Fitting a minibinder to a lipocalin-like protein from Bacteroidales

A surface that mixes tyrosine rings and aliphatic side chains with amides, carboxylates and exposed backbone poses a double problem: a partner must cover the nonpolar parts without stranding polar groups away from water. The strands and loops of this lipocalin-like domain-containing protein from Bacteroidales form such a site.

Target sequence: MNFKGSHVLLLFFLSNLLFLSCSDDKDILKLDAESLKQTSWSGQHIESYNGGENVLYSEVGIIFYTTETGRYDLKYETDVDPSITEFEYFVDGKLLFIKNNISLGGYWLLIEKSKDKMVLEQSSGGEYSYKATLILERRH

Starting binder, 82 residues: MLRPLSPVRNVRIKKNVPKRQIAEVLKPKILSFLDGDVEVEVEEDDDSVTITLETDDVEYQIVVSDESDDTLLVEVYKRDLQ

Predicted complex (target, then binder):
Amino acid sequence: MNFKGSHVLLLFFLSNLLFLSCSDDKDILKLDAESLKQTSWSGQHIESYNGGENVLYSEVGIIFYTTETGRYDLKYETDVDPSITEFEYFVDGKLLFIKNNISLGGYWLLIEKSKDKMVLEQSSGGEYSYKATLILERRH
Amino acid sequence: MLRPLSPVRNVRIKKNVPKRQIAEVLKPKILSFLDGDVEVEVEEDDDSVTITLETDDVEYQIVVSDESDDTLLVEVYKRDLQ
């Protein structure tokens, strides 16, 4: 297996979309960068390794500064202070892609959205399973 | 002009699975945002596992090491190669 995997990983994420739905309201689940810019969010970042044998919780804050940039902070239970990362991003329908970082980087699938709440999920293929969830509430 | 490896992640997790297994979980996540051919190298020592992922443009290094009797330290480093 070669390591040119970006299209394979994207197809893997998209196939998971088909398994998640029991409703017809997917058409209102969309991300819009103009709506995201200058918004601030806080919540939980939940990572599940190896089919759930390790679950790691962190507190997360995300500020979308512009339609292409933002900043997040993460604080795990054992941390004294949060780590802070600036990021670049884009959105495409239900997908949020965060560039250039390891903690929140990659493709996120929007699975729930309201005025003040977003839930996004990420998984990646390979020999071992990985899943992450962002549960975010709007800060005012 | 070579740039040094910069830390981009530092987290602590429970020591309840092998170090290599944790490092292998992070590999496909990094692969999801790398372009082109990626060279992968794995080095295992008694106390740590290192996975290096390298393209023409960038190097990522995953290091999972023993920090204490019940804690693994998971670090990721990055450097631009251009």

The binder meets the target mainly through its first strand and first helix. Every structure and outcome here is a computed prediction, untested by experiment. Each mutant is made from, and compared with, the best design so far, called the current lead.

R12→Q leaves predicted affinity essentially unchanged. The arginine, on the binder's first strand, only grazes target L56, T78 and D79, and glutamine grazes L56 alone. The charge seems to contribute little, and the starting design remains the lead.

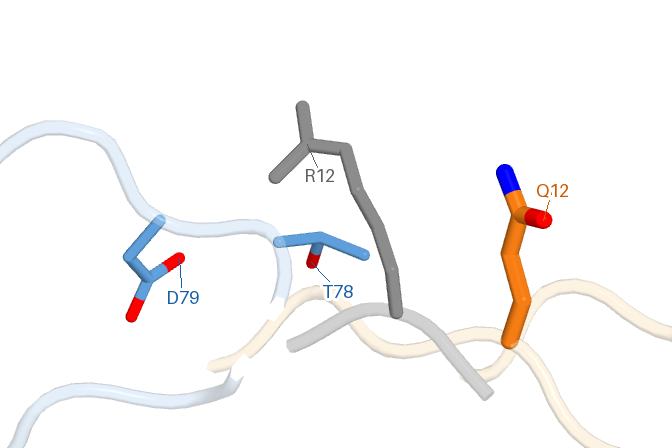
R12→Q beside target T78 and D79, with the old side chain gray, the new one orange and target residues blue. In every panel, a dashed line is a polar contact in that particular model; the discussion ignores those that don't recur across predictions.

With K29→E + F33→Y, predicted affinity decreases sharply. In the lead's helix, K29 lies against target I102 and Y130 and hydrogen bonds to Q122 and the backbone of S103 and G105, while F33 rests on F97 and N101. The mutant has no reliable placement. Glutamate cannot donate hydrogen bonds as lysine does, a plausible cause, although the swaps are not separated here.

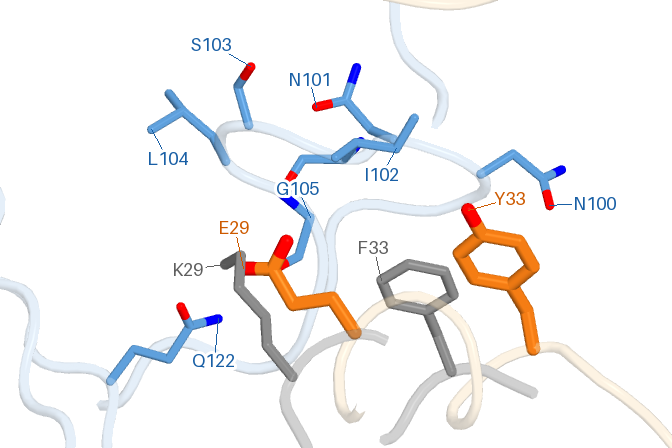
K29→E + F33→Y with target N100 through G105 and Q122.

L34→N makes no appreciable difference to predicted affinity. Neither side chain at this binder loop position keeps contact with the target, which probably explains the tolerance. The swap is not kept.

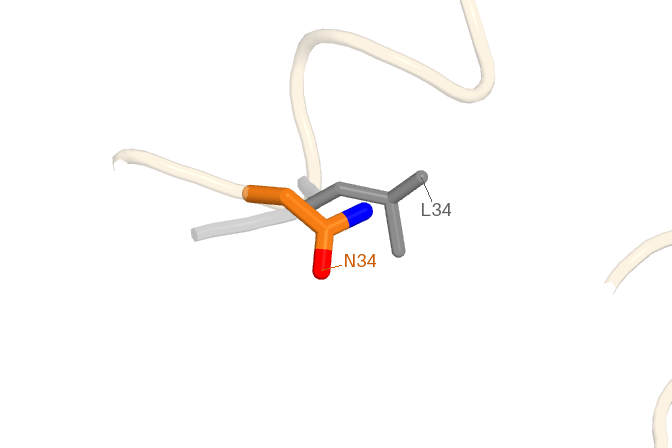
L34→N, with the old binder overlaid on the new pose and no target residue near enough to draw.

R9→Y + K29→M is strongly disfavored by the calculation. Binder R9 had formed a salt bridge with target E47, hydrogen bonded to Y49 and touched I102; the mutant's position is uncertain. Methionine mimics lysine's nonpolar stem but lacks its ammonium group. Both mutants lacking K29 fare badly, suggesting that its hydrogen bonds matter, though each carries a second swap.

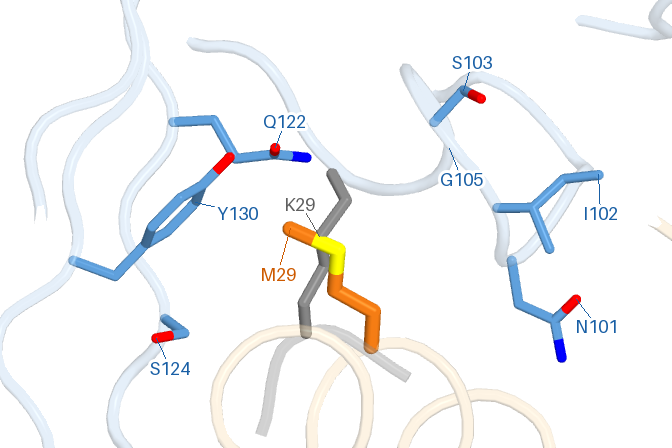
K29→M among target N101, I102, S103, G105, Q122, S124 and Y130.

Predicted affinity is lower for I30→K. The helix isoleucine sits against target I102, and with lysine the model finds no dependable arrangement. A charge is probably a poor substitute in this hydrocarbon contact.

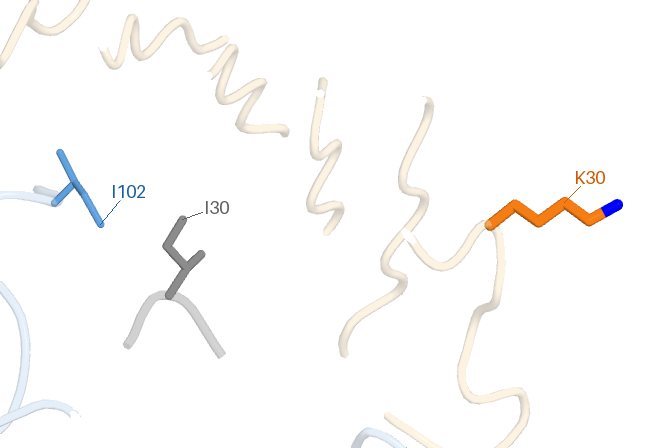
I30→K near target I102, with the mutant overlaid on the earlier design's pose.

For F33→V, the predicted effect is neutral. Valine keeps the contact with target N101 but not F97, and the binder shifts, letting its R9 hydrogen bond to target S83 and T85. These bonds may offset the lost ring. The lead retains F33.

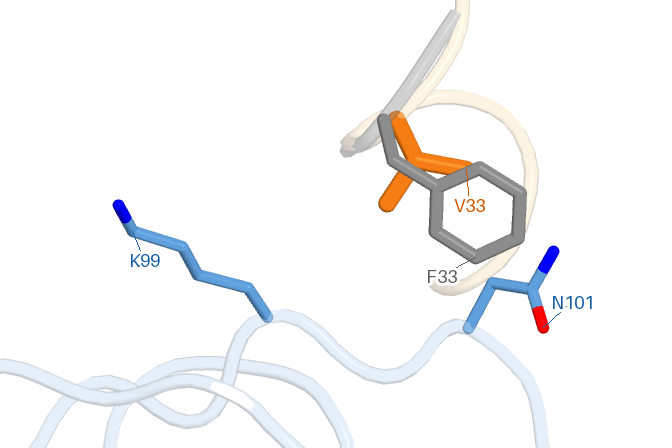
F33→V near target K99 and N101, with the old binder overlaid on the new pose.

K14→P brings a large increase in predicted affinity. Lysine on the first strand merely brushed target N54, whereas proline nestles against L56, E77 and T78. Elsewhere, binder R20 reaches target Y128 and binder T71 reaches T78, while binder Q21 loses its hydrogen bond to N50. Closer engagement of the loop bearing E77 and T78 probably drives the gain. This mutant becomes the current lead.

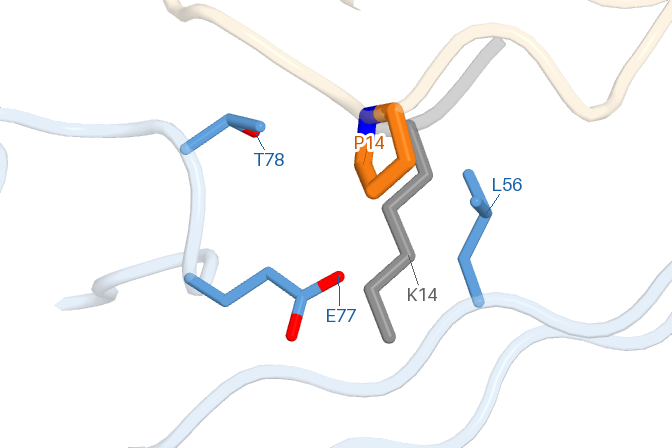
K14→P with target L56, E77 and T78, the old binder overlaid on the new pose.

The predicted effect of R20→S + L26→V is strongly negative. Both swaps shorten helix side chains: R20 lay against target Y128, and L26 lightly touched I102. No trustworthy complex emerges. Serine cannot cover a ring as arginine can, and valine is less suited to helices than leucine, so either swap could be responsible.

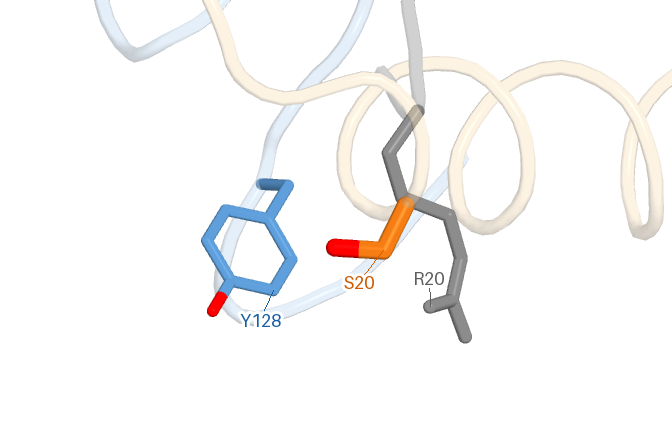
R20→S beside target Y128.

F33→Y on its own lowers predicted affinity. In the current lead, phenylalanine contacts target N100, N101 and I102; tyrosine keeps only N100. Since the smaller valine was tolerated earlier, the added hydroxyl may be hard to accommodate against this loop. F33 stays.

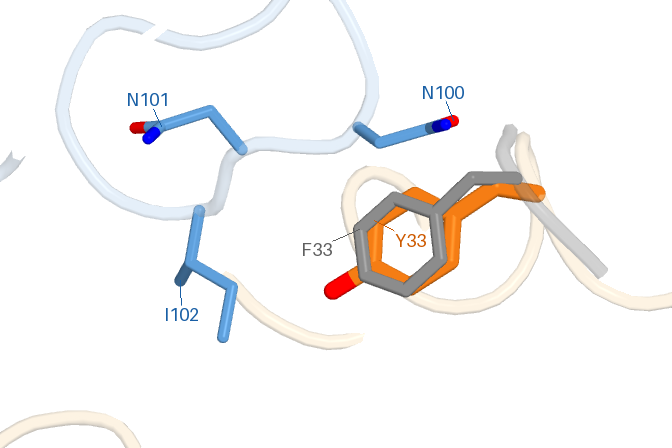
F33→Y with target N100, N101 and I102.

D37→E + V40→Y has no clear effect on predicted affinity. These binder positions, in a loop and the second strand, make no lasting target contact before or after. Neither swap is carried forward.

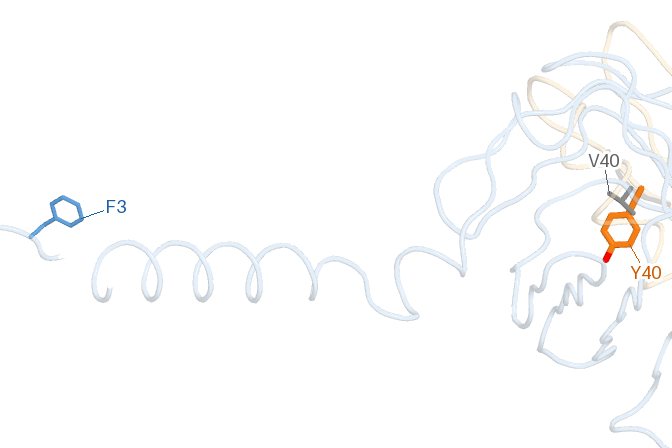
V40→Y with target F3.

Predicted affinity decreases with K27→Q. Neither residue at this helix position holds a target contact, yet binder R20 loses target Y128 and binder I22 loses Y49. The effect appears indirect, and the contacts do not reveal its origin. The lead keeps K27.

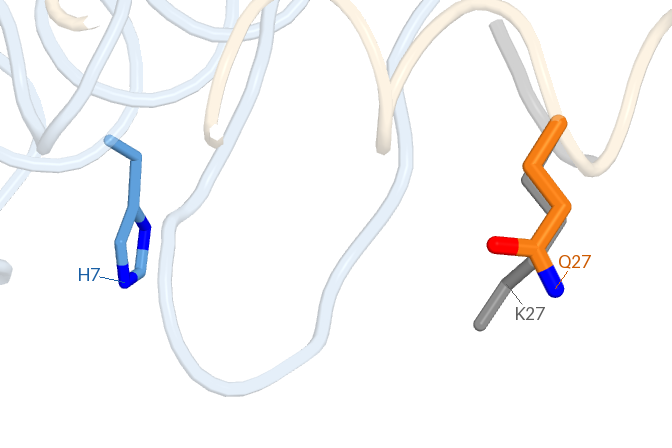
K27→Q with target H7.

Q21→S is favored by the calculation. Glutamine in the lead's helix leaned on target Y128; serine instead hydrogen bonds to N50, recovering a link that disappeared with K14→P. The short hydroxyl side chain seems better matched to the spacing here, and it joins the current lead.

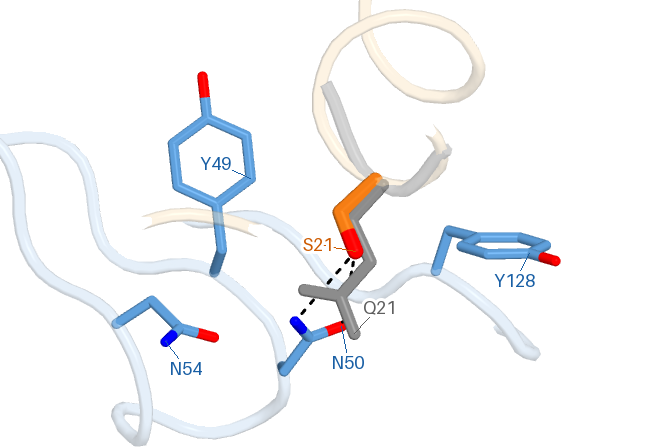
Q21→S among target Y49, N50, N54 and Y128.

With R9→L + I13→V, both on the first strand, predicted affinity is higher. R9 had come to touch target I102 and S103, hydrogen bonding to the latter, while leucine only skims them. Valine preserves isoleucine's contacts with L56 and Y76 and its backbone hydrogen bond to T78. Binder P18 and I30 gain contacts with target N54 and I102, respectively, as binder P14 loses L56. A subtle reseating may explain the gain, but neither swap can be credited alone. Both enter the lead.

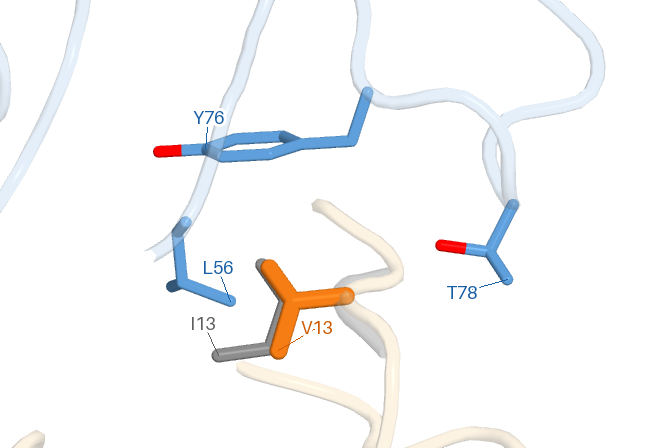
I13→V with target L56, Y76 and T78.

I22→V holds predicted affinity level. Both branched side chains reach target Y49 from the helix, so the extra carbon appears dispensable. The lead is unchanged.

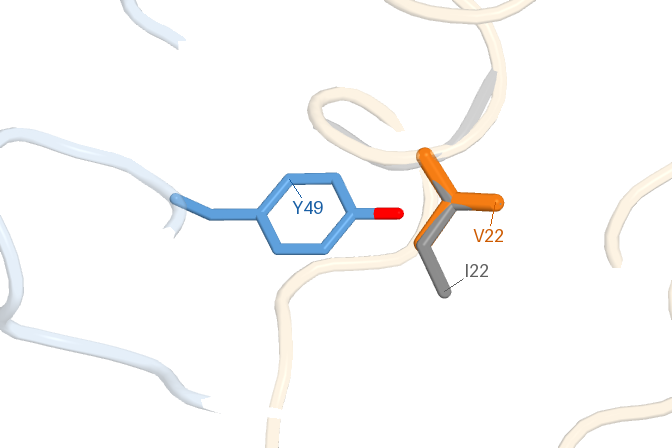
I22→V beside target Y49.

The calculation neither favors nor disfavors E24→Y. Glutamate and tyrosine at this helix position both lie against target Y128, and binder K29 regains contact with Y130. An aromatic partner for Y128 offers no evident advantage here, so E24 stays.

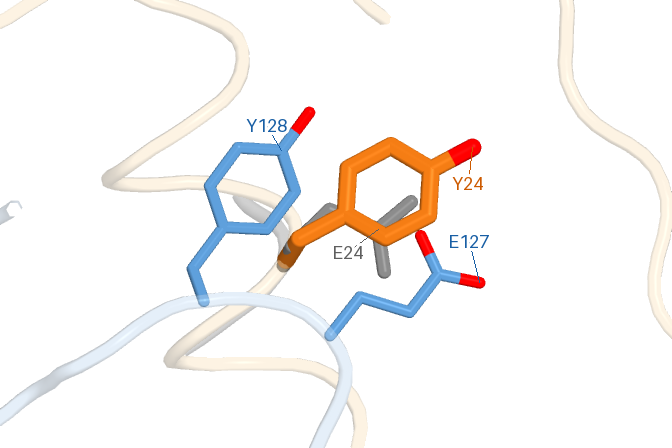
E24→Y near target E127 and Y128.

Predicted affinity is about the same after D70→L. The aspartate, in a binder loop, only grazes target T78, and leucine makes no persistent contact. This peripheral swap is set aside.

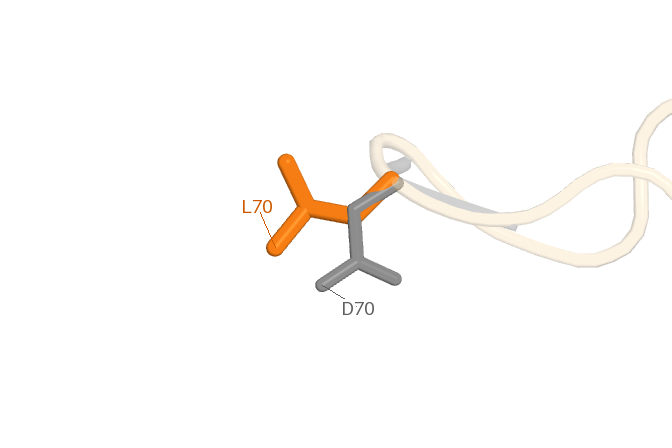
D70→L, with no target residue near enough to draw.

N10→S is also neutral in the calculation. Asparagine on the first strand has no stable target partner, and serine just brushes S83, apparently too lightly to matter. N10 is retained.

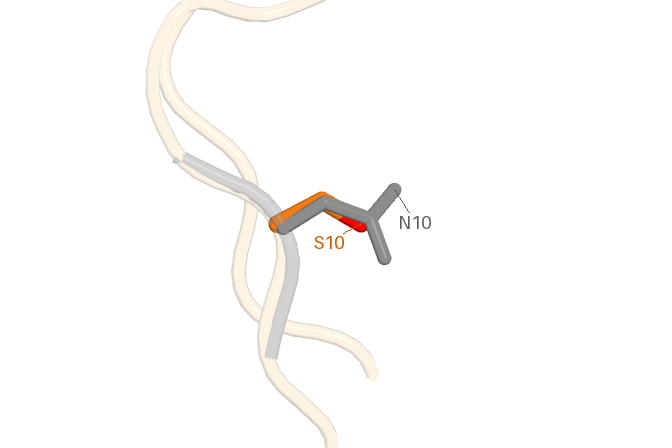
N10→S, with no target residue within drawing range.

P14→R produces no real change in predicted affinity. Proline touches target E77 and T78; arginine gives up T78 but forms a salt bridge with E77, while binder R12 loses its packing with D79. These changes may cancel, suggesting that engaging this loop matters more than proline itself. P14 stays.

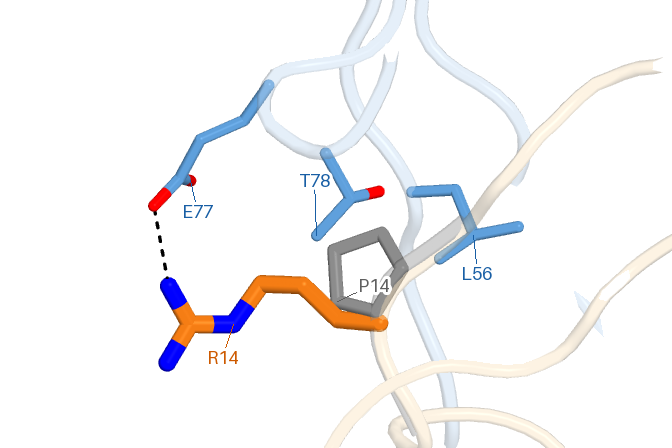
P14→R with target L56, E77 and T78.

The best design overall carries R9→L + I13→V + K14→P + Q21→S. Its predicted affinity is much higher than that of the starting design, and its interface is modelled with confidence.

Final binder: MLRPLSPVLNVRVPKNVPKRSIAEVLKPKILSFLDGDVEVEVEEDDDSVTITLETDDVEYQIVVSDESDDTLLVEVYKRDLQ

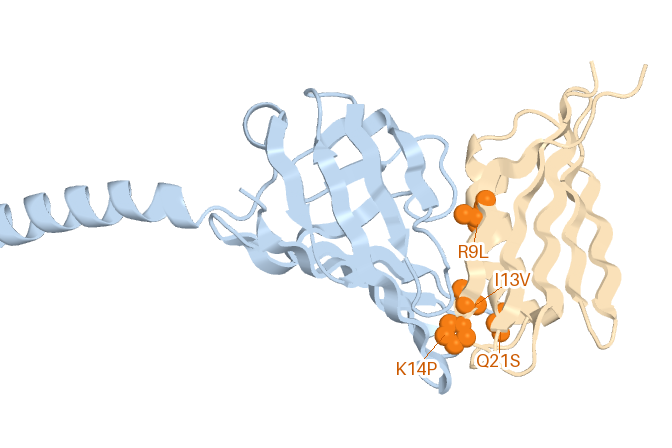
The final complex, with the target pale blue, the binder pale orange and side chains that differ from the start as orange spheres.

The predictions favor a binder whose first strand runs closely along target Y76 to D79. Nonpolar V11 and V13 cover Y76, V13 and V17 cover L56, and the backbone at positions 12 and 13 hydrogen bonds to this target loop. Binder position 14 does best reaching E77, with proline or arginine rather than the original lysine. Binder N16 adds hydrogen bonds to target N54 and V55.

On the binder's helix, the predictions favor a small hydroxyl at 21 for target N50, branched nonpolar residues at 22 and 25 for Y49, and isoleucine at 30 for I102. K29, which bonds to target Q122 and the S103 and G105 backbone, and R20, against Y128, look worth preserving, although both were changed only in double mutants. The calculation argues against lysine at binder position 30, tyrosine at 33 and glutamine at 27, and shows no reward for the swaps tried at peripheral positions 10, 34, 37, 40 and 70.